# Reading a Binder Interface on a Fungal Kinase Domain

The target is a protein kinase domain-containing protein from Schizophyllaceae, a family of fungi. Protein kinases transfer phosphate from ATP to other molecules. The binder is a minibinder of 89 residues. Every structure and every binding outcome below is inferred by computation; nothing has been measured.

Target sequence: MALRDDLVSGLAAEYIAYSRHLQSLQGGLVPICYGLFVSDQPARADEPPLIGALVLSYVGTPPPVAFPQLPDLVRRQILLALQELHDAGVVHRDLAERNIVLEPLRPDGTVSGPDDFKVHIIDFDAIETGHECPGLEGDPPCEQLTEVVEMFGLGGR

Starting binder sequence: MSKEEYIEYVLDSLKPIVKAMKESGIKPLHIQVKVVTGGKSLKLHIDIRIVDDDDDDDDVIFNITIEDDDGDVEKYKIRSSSGFEIAKN

Structure prediction before any mutation:
Amino acid sequence: MALRDDLVSGLAAEYIAYSRHLQSLQGGLVPICYGLFVSDQPARADEPPLIGALVLSYVGTPPPVAFPQLPDLVRRQILLALQELHDAGVVHRDLAERNIVLEPLRPDGTVSGPDDFKVHIIDFDAIETGHECPGLEGDPPCEQLTEVVEMFGLGGR
Amino acid sequence: MSKEEYIEYVLDSLKPIVKAMKESGIKPLHIQVKVVTGGKSLKLHIDIRIVDDDDDDDDVIFNITIEDDDGDVEKYKIRSSSGFEIAKN
């Protein structure tokens, strides 16, 4: 009873994020969500345990380096991706390198300009919805975007 | 249940889903799966790729990353060259 709810609650929250709040972004900024699948509750203690499986399109893996070590071009595209998420009303409450994916678009994987890769944001079990983003130019400006500009060293040029 | 038995159970549970998605025209079938399960604090991230476009049975590759409570990571790569014949149970 309570164990089942605790075990799958994070996956269920993420599934709700995809299905209710991120629907317009699937297949672009965020993965396509194919569904949440939960096995039957085991009737006996010696039966296989409950499984929860959240199935998403593959978008790549996070980069192996911290944000300050990414090229300026890449850090700027990540900021634009975050603005796109905010424009859809969603604030990511666990923004970290492990939750950003850079998909190379060239066959050889080289990145020379903004059209050579795609930014994806993943892991949506901790989000805020209903965000009306004031942007960086608002009064006051968006707190998360301002923090990211500082973290990325993008505050001048 | 050993980690190998657990992985096998998870993969057996996923194979019918992957087959149904492929038959529904979802392509290319390269997906990731976040798995949680009772009794263990193990997180599984499974990359599933269908690699066979020659003719007959599809090869399915599972790249499995398991992270335990201590943050230790184990990685496995499993190829099923029989496609979904394992799913007959």

The site on the target combines strand residues (Y34, F37, V38 and the run from L50 to S57), helix residues (L3, D6, L7, L11, E14) and loop residues (S39, P48, P49, Y58, D123). Much of it is nonpolar, with acidic side chains at D6, E14 and D123. The binder meets it mainly with helix 1 and strand 1. That strand pairs with the target backbone, while side chains from both elements cover the surface.

Each trial changes the best design so far. Try to answer each question before reading the prediction.

## Strand 1 beside Y34 and V55

Trial 1. The swaps are V to A at position 10, on helix 1, and I to S at position 31, on strand 1. In the starting design, V10 makes only slight contact with the target's I51, while I31 packs against the target's Y34 and V55. Is this double variant likely to gain or lose affinity for the target?

Prediction: likely to lose affinity, by a plain margin. The modelled complex is too uncertain to read new contacts. A plausible reason is that serine, small and polar, gives up nonpolar contact at position 31, though V10A may contribute. The starting design stays the best so far.

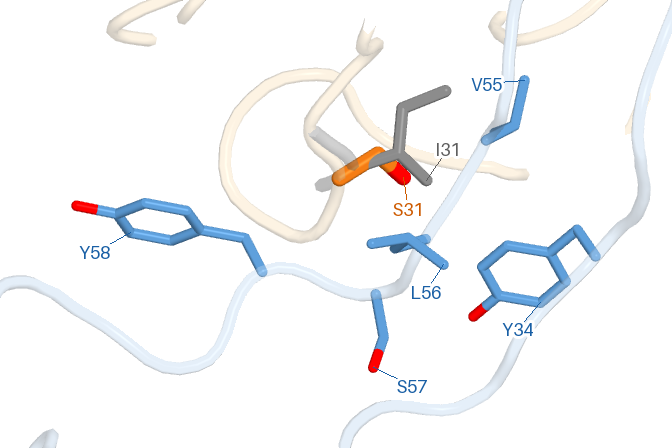
I31S on the binder, with the old side chain in gray, the new one in orange and the target's Y34, V55, L56, S57 and Y58 in blue. Here and below, any dashes link polar atoms that lie close in one sampled model; the description keeps to bonds found in a majority of the models.

Trial 2. The swap is I to R at position 31, alone. The old I31 packs against the target's Y34 and V55. Does this swap raise, lower or preserve binding to the target?

Prediction: it lowers binding, by a large margin. Again the model gives no dependable placement, so the new contacts are unknown. The likely problem is a long, charged side chain where a nonpolar one sat. The best design so far is unchanged.

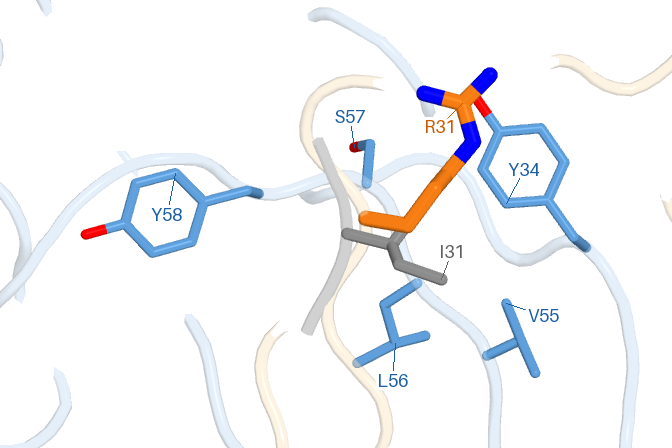
I31R on the binder, shown with the target's Y34, V55, L56, S57 and Y58.

## The far end of strand 1

Trial 3. The swap is V to I at position 36. The old V36 packs against the target's V8 and L11, and its backbone hydrogen-bonds with that of the target's G52. We are deciding which designs to keep: should this variant bind the target worse than the best design so far?

Prediction: no, it should bind better, by a plain margin. The binder settles into a shifted pose. I36 now packs against the target's L7, and its backbone pairs with L50. P28 packs against Y58 and takes over the backbone hydrogen bond that H30 made there. L29 gains contact with V55, while M21 loses V55 and I31 loses Y34. Isoleucine's larger nonpolar side chain may help, but the shift makes its own share hard to judge. V36I is carried forward.

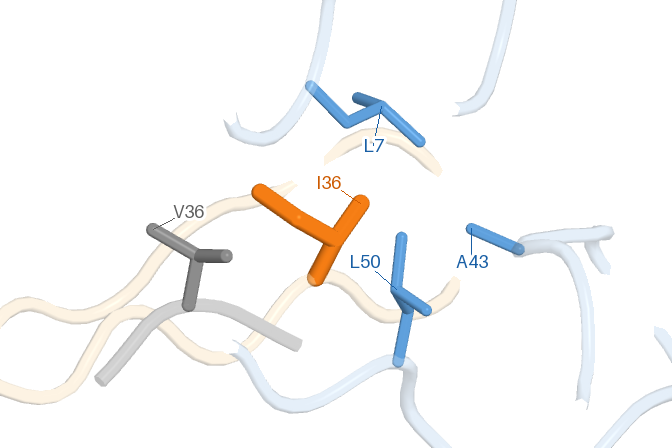
V36I on the binder, with the old binder laid onto the new pose and the target's L7, A43 and L50 drawn.

## Helix 1 over F37

Trial 4. The swap is I to D at position 17, on helix 1. The old I17 packs against the target's F37. How would you summarise the binding consequence for the target?

Prediction: reduced binding, by a plain margin. D17 only grazes F37, although M21 picks up contact with the target's V55. The likely reason is that a charged side chain is a poor partner for an aromatic ring. The swap is not kept.

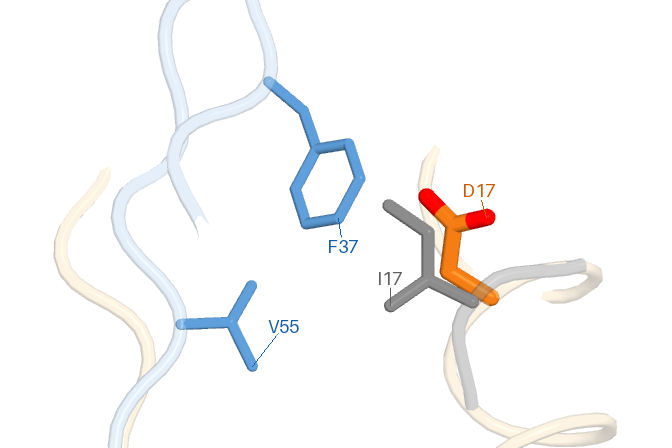
I17D on the binder, shown with the target's F37 and V55.

## Strand 1 and helix 1 in combination

Trial 5. The swaps are L to Q at position 29 and K to A at position 34, both on strand 1. The old L29 packs against the target's Y34 and V55. The side chain of K34 hydrogen-bonds to the backbone of the target's L7, and its own backbone pairs with G52. Is the variant likely to gain or lose affinity for the target?

Prediction: likely to lose affinity, by a large margin. No reliable contacts can be read from the model. One inference is that the pair gives up both nonpolar packing and a side-chain hydrogen bond, but the two effects cannot be separated. The best design so far stands.

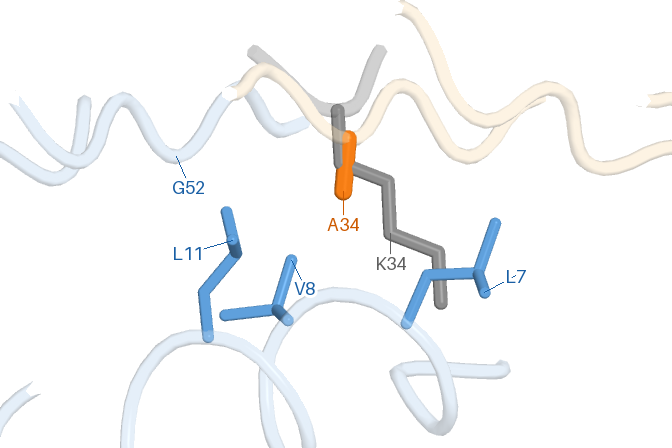
K34A on the binder, shown with the target's L7, V8, L11 and G52.

Trial 6. The swaps are I to M at position 17 and I to S at position 31. The old I17 packs against the target's F37, and I31 against V55. Does this pair raise, lower or preserve binding to the target?

Prediction: it lowers binding, by a large margin. The complex is not modelled clearly enough to show what replaces the old contacts. Because methionine is still nonpolar, the polar serine is the likelier culprit, though no variant here isolates it. Neither swap is carried forward.

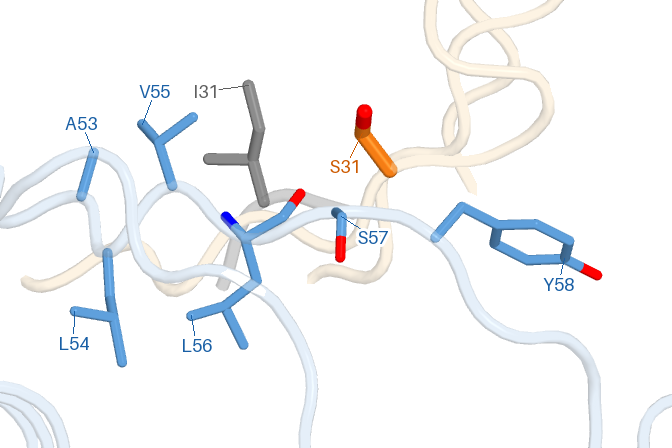
I31S on the binder, with the variant laid onto the earlier design's pose and the target's A53, L54, V55, L56, S57 and Y58 drawn.

Trial 7. The swaps are I to V at position 17 and Q to Y at position 32. The old I17 packs against the target's F37. Q32 packs against L54 and pairs with its backbone. We are choosing designs to keep: should this variant bind the target worse than the best design so far?

Prediction: yes, worse, by a plain margin. The pose shifts. V17 still packs against F37, while Y32 pairs with the backbone of L56 and packs against Y58. V10 and S13 gain contact with I51, and M21 with V55. In exchange, P28 loses its packing and backbone hydrogen bond at Y58, and L29 loses V55. With gains and losses mixed, the contacts do not settle the cause. The best design so far stays in place.

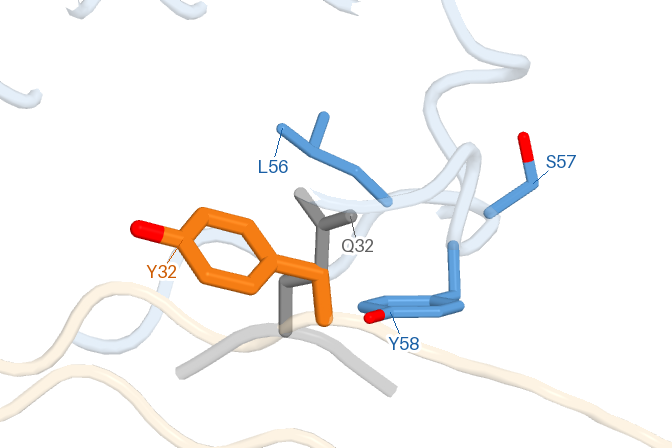
Q32Y on the binder, with the old binder laid onto the new pose and the target's L56, S57 and Y58 drawn.

## The middle of strand 1

Trial 8. The swap is Q to D at position 32. The old Q32 packs against the target's L54 and pairs with its backbone. How would you summarise the binding consequence for the target?

Prediction: essentially unaltered binding. D32 keeps the backbone pairing with L54, but its negative charge lies close to that of the target's E14. H30 gains contact with L56. Like charges should repel, so the contacts do not fully explain the lack of a clear cost. The swap is not adopted.

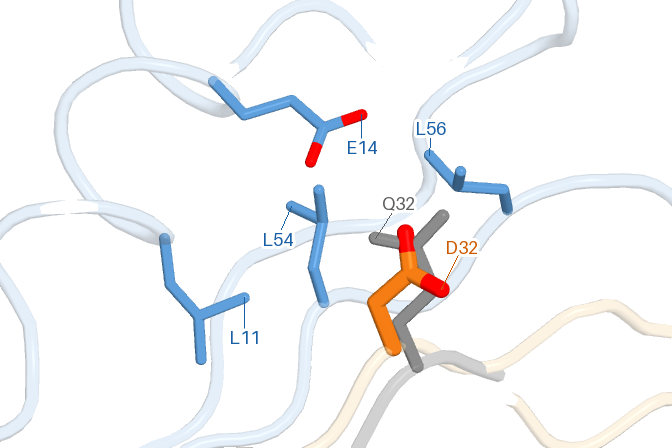
Q32D on the binder, shown with the target's L11, E14, L54 and L56.

Trial 9. The swap is V to G at position 33. The old V33 packs against the target's A53. Is this variant likely to gain or lose affinity for the target?

Prediction: likely to lose affinity, by a plain margin. G33 makes only faint contact with the target's L11, G52 and A53. The likely reason is simple: glycine has no side chain to replace valine's nonpolar surface. V33 stays.

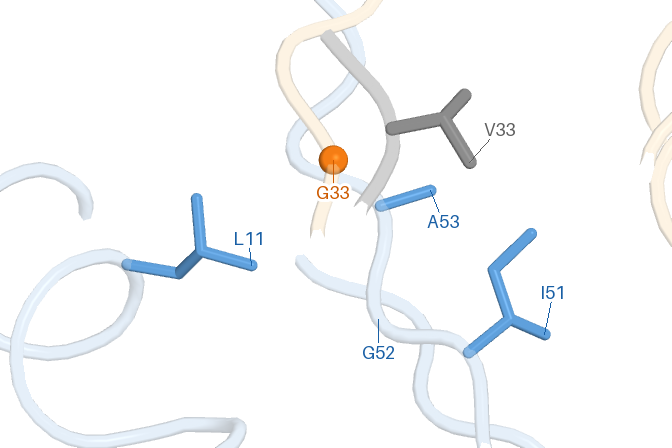
V33G on the binder, shown with the target's L11, I51, G52 and A53.

## Helix 1 near P49 and I51

Trial 10. The swaps are Y to M at position 9, on helix 1, and Q to S at position 32. The side chain of Y9 hydrogen-bonds to the backbone of the target's P49 and packs against P49 and I51. Q32 packs against L54 and pairs with its backbone. Does this pair raise, lower or preserve binding to the target?

Prediction: it lowers binding, by a large margin. The new arrangement cannot be read with confidence. Methionine lacks both tyrosine's ring and its hydroxyl, which may matter, but Q32S came along too. Neither swap is kept.

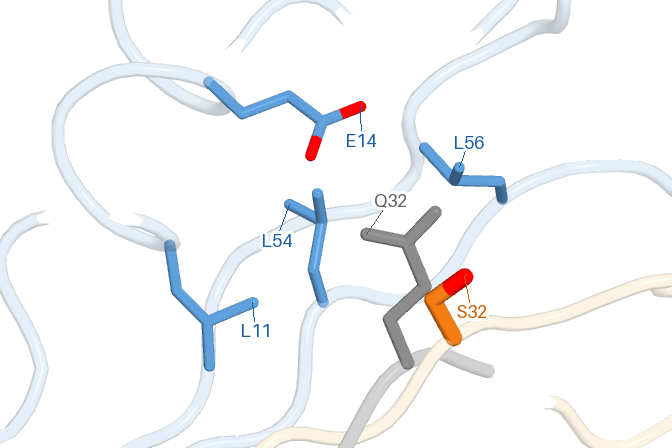
Q32S on the binder, with the variant laid onto the earlier design's pose and the target's L11, E14, L54 and L56 drawn.

Trial 11. The swaps are S to G at position 13, on helix 1, and L to W at position 29. The old S13 brushes the target's I51, and L29 packs against Y34 and V55. With designs to choose between, should this one bind the target worse than the best design so far?

Prediction: yes, much worse. The model offers no trustworthy contacts for either new residue. Tryptophan is much bulkier than leucine and may not fit, but this trial cannot separate it from S13G. The best design so far is unchanged.

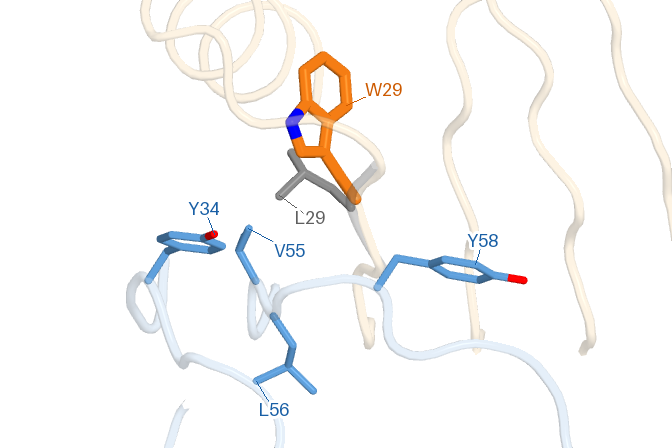
L29W on the binder, shown with the target's Y34, V55, L56 and Y58.

Trial 12. The swaps are Y to F at position 9 and I to H at position 17. The side chain of Y9 hydrogen-bonds to the backbone of the target's P49 and packs against P49 and I51, while I17 packs against F37. How would you summarise the binding consequence for the target?

Prediction: strongly reduced binding. F9 packs against P48, P49 and I51 without the hydrogen bond, and H17 holds no lasting contact with the target. Histidine's greater polarity may suit the F37 surface poorly, though Y9F could also contribute. Both swaps are dropped.

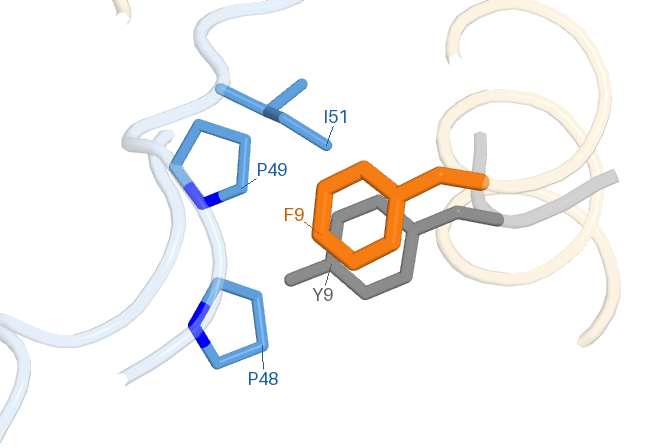
Y9F on the binder, shown with the target's P48, P49 and I51.

## Strand 1 and its approach, near Y58 and Y34

Trial 13. The swap is P to L at position 28. The old P28 packs against the target's Y58 and shares a backbone hydrogen bond with it. Is the variant likely to gain or lose affinity for the target?

Prediction: likely to gain affinity, by a large margin. L28 still packs against Y58, but the backbone hydrogen bond is no longer seen, and L29 loses contact with V55. Leucine's larger nonpolar side chain may suit Y58, yet the contacts alone do not explain so large a gain. P28L joins V36I in the best design so far.

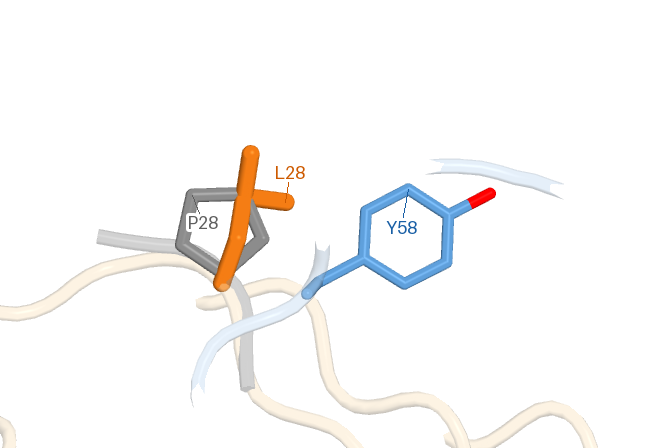
P28L on the binder, shown with the target's Y58.

Trial 14. The swap is I to V at position 26, in the loop before strand 1. The old I26 packs against the target's Y34. Does this swap raise, lower or preserve binding to the target?

Prediction: it roughly preserves binding. V26 still packs against Y34. L28 gains a backbone hydrogen bond with Y58, and the binder's F62 packs there too. The similar nonpolar character of the two side chains probably explains the small effect. I26 is retained.

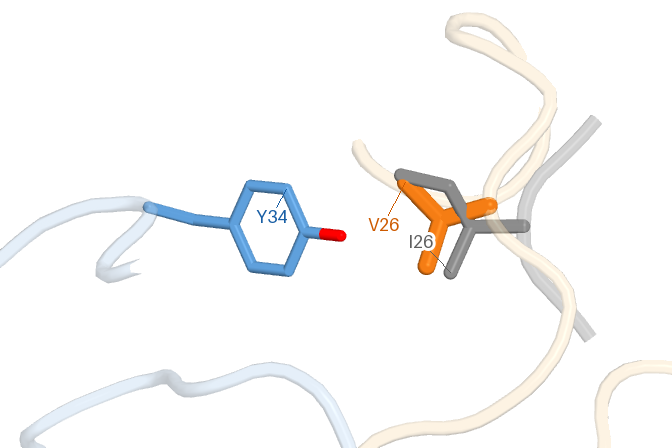
I26V on the binder, shown with the target's Y34.

## Strand 1 and helix 1 together again

Trial 15. The swaps are L to F at position 29 and Q to Y at position 32. The old L29 packs against the target's Y34, and Q32 packs against L54 and pairs with its backbone. Should this variant bind the target worse than the best design so far?

Prediction: no, about the same. F29 lightly touches V55, L56, S57 and Y58. Y32 packs against the target's L11 and keeps the backbone pairing with L54, while M21 gains V55. The new nonpolar contacts may offset the lost packing on Y34. Neither swap is carried forward.

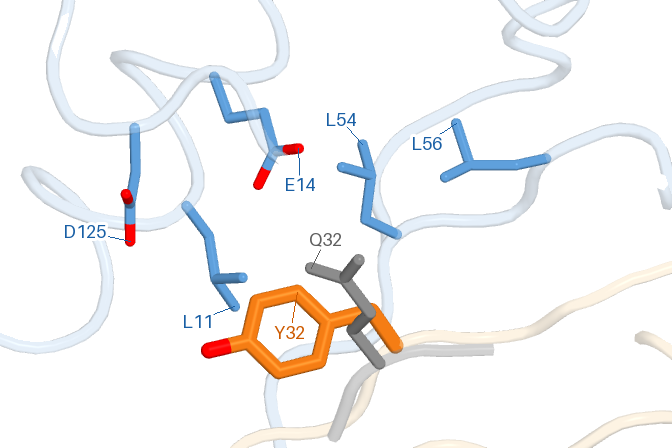
Q32Y on the binder, shown with the target's L11, E14, L54, L56 and D125.

Trial 16. The swaps are S to F at position 13 and Q to K at position 32. The old S13 only brushes the target's I51, and Q32 packs against L54 and pairs with its backbone. How would you summarise the binding consequence for the target?

Prediction: enhanced binding, by a plain margin. F13 packs against F37, V38, S39 and I51. K32 keeps its pairing with L54, packs against E14 and L54, and forms salt bridges with E14 and D123. Y9 loses its hydrogen bond to P49, and I17 loses V55. New aromatic packing and opposite charges plausibly outweigh those losses, but the two swaps are not tested apart. Both are carried forward.

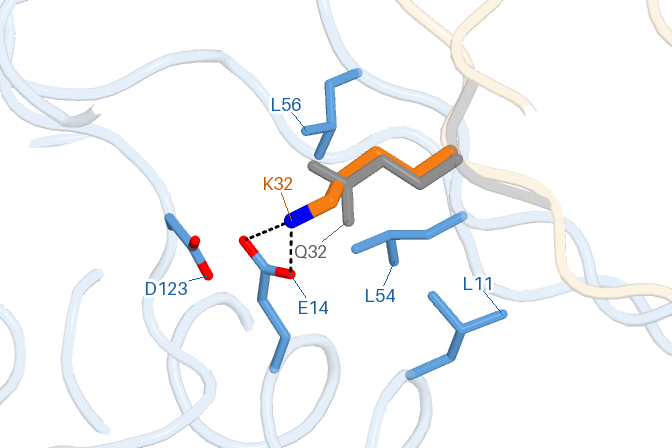
Q32K on the binder, shown with the target's L11, E14, L54, L56 and D123.

## The best design overall

The overall best is the design from trial 16, which combines V36I, P28L, S13F and Q32K. It is predicted to bind far better than the starting design, and its modelled interface is confident.

Final binder sequence: MSKEEYIEYVLDFLKPIVKAMKESGIKLLHIKVKVITGGKSLKLHIDIRIVDDDDDDDDVIFNITIEDDDGDVEKYKIRSSSGFEIAKN

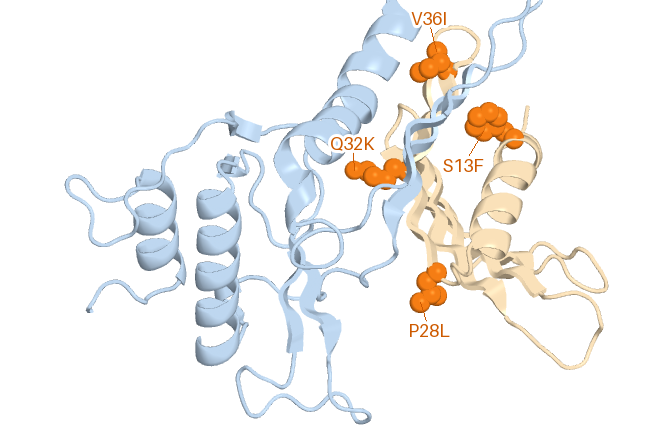
The whole final complex, with the target in pale blue, the binder in pale orange and the side chains that differ from the start as orange spheres.

## What this target wants from a binder

On helix 1, the predictions favor nonpolar cover. Position 17 sits over F37 and does best with isoleucine; aspartate alone is predicted to cost binding, and histidine appears only in a losing pair. Position 9 favors tyrosine, though M and F were tried only alongside other swaps, and the final model keeps its packing without its hydrogen bond. Phenylalanine at position 13 looks promising, with its credit shared with K32.

On strand 1, the predictions favor backbone pairing with L50, G52, L54 and L56, supported by suitable side chains. Position 31 wants isoleucine: arginine alone is predicted to be very costly, and serine falls in both of its pairings. Position 33 needs more than glycine, position 36 favors isoleucine over valine, and position 28 favors leucine over proline. Position 29 seems to prefer a nonpolar side chain of moderate size, since Q and W appear only in losing pairs and F in a neutral one. Position 26 accepts I or V.

Position 32 faces the acidic E14 and D123, so lysine makes chemical sense there, but its benefit is not isolated; aspartate alone is predicted to be neutral. Lysine at 34 also looks worth keeping, with similar doubt. Above all, the predictions advise against placing charge over F37 or beside V55, and against stripping nonpolar side chains from the strand.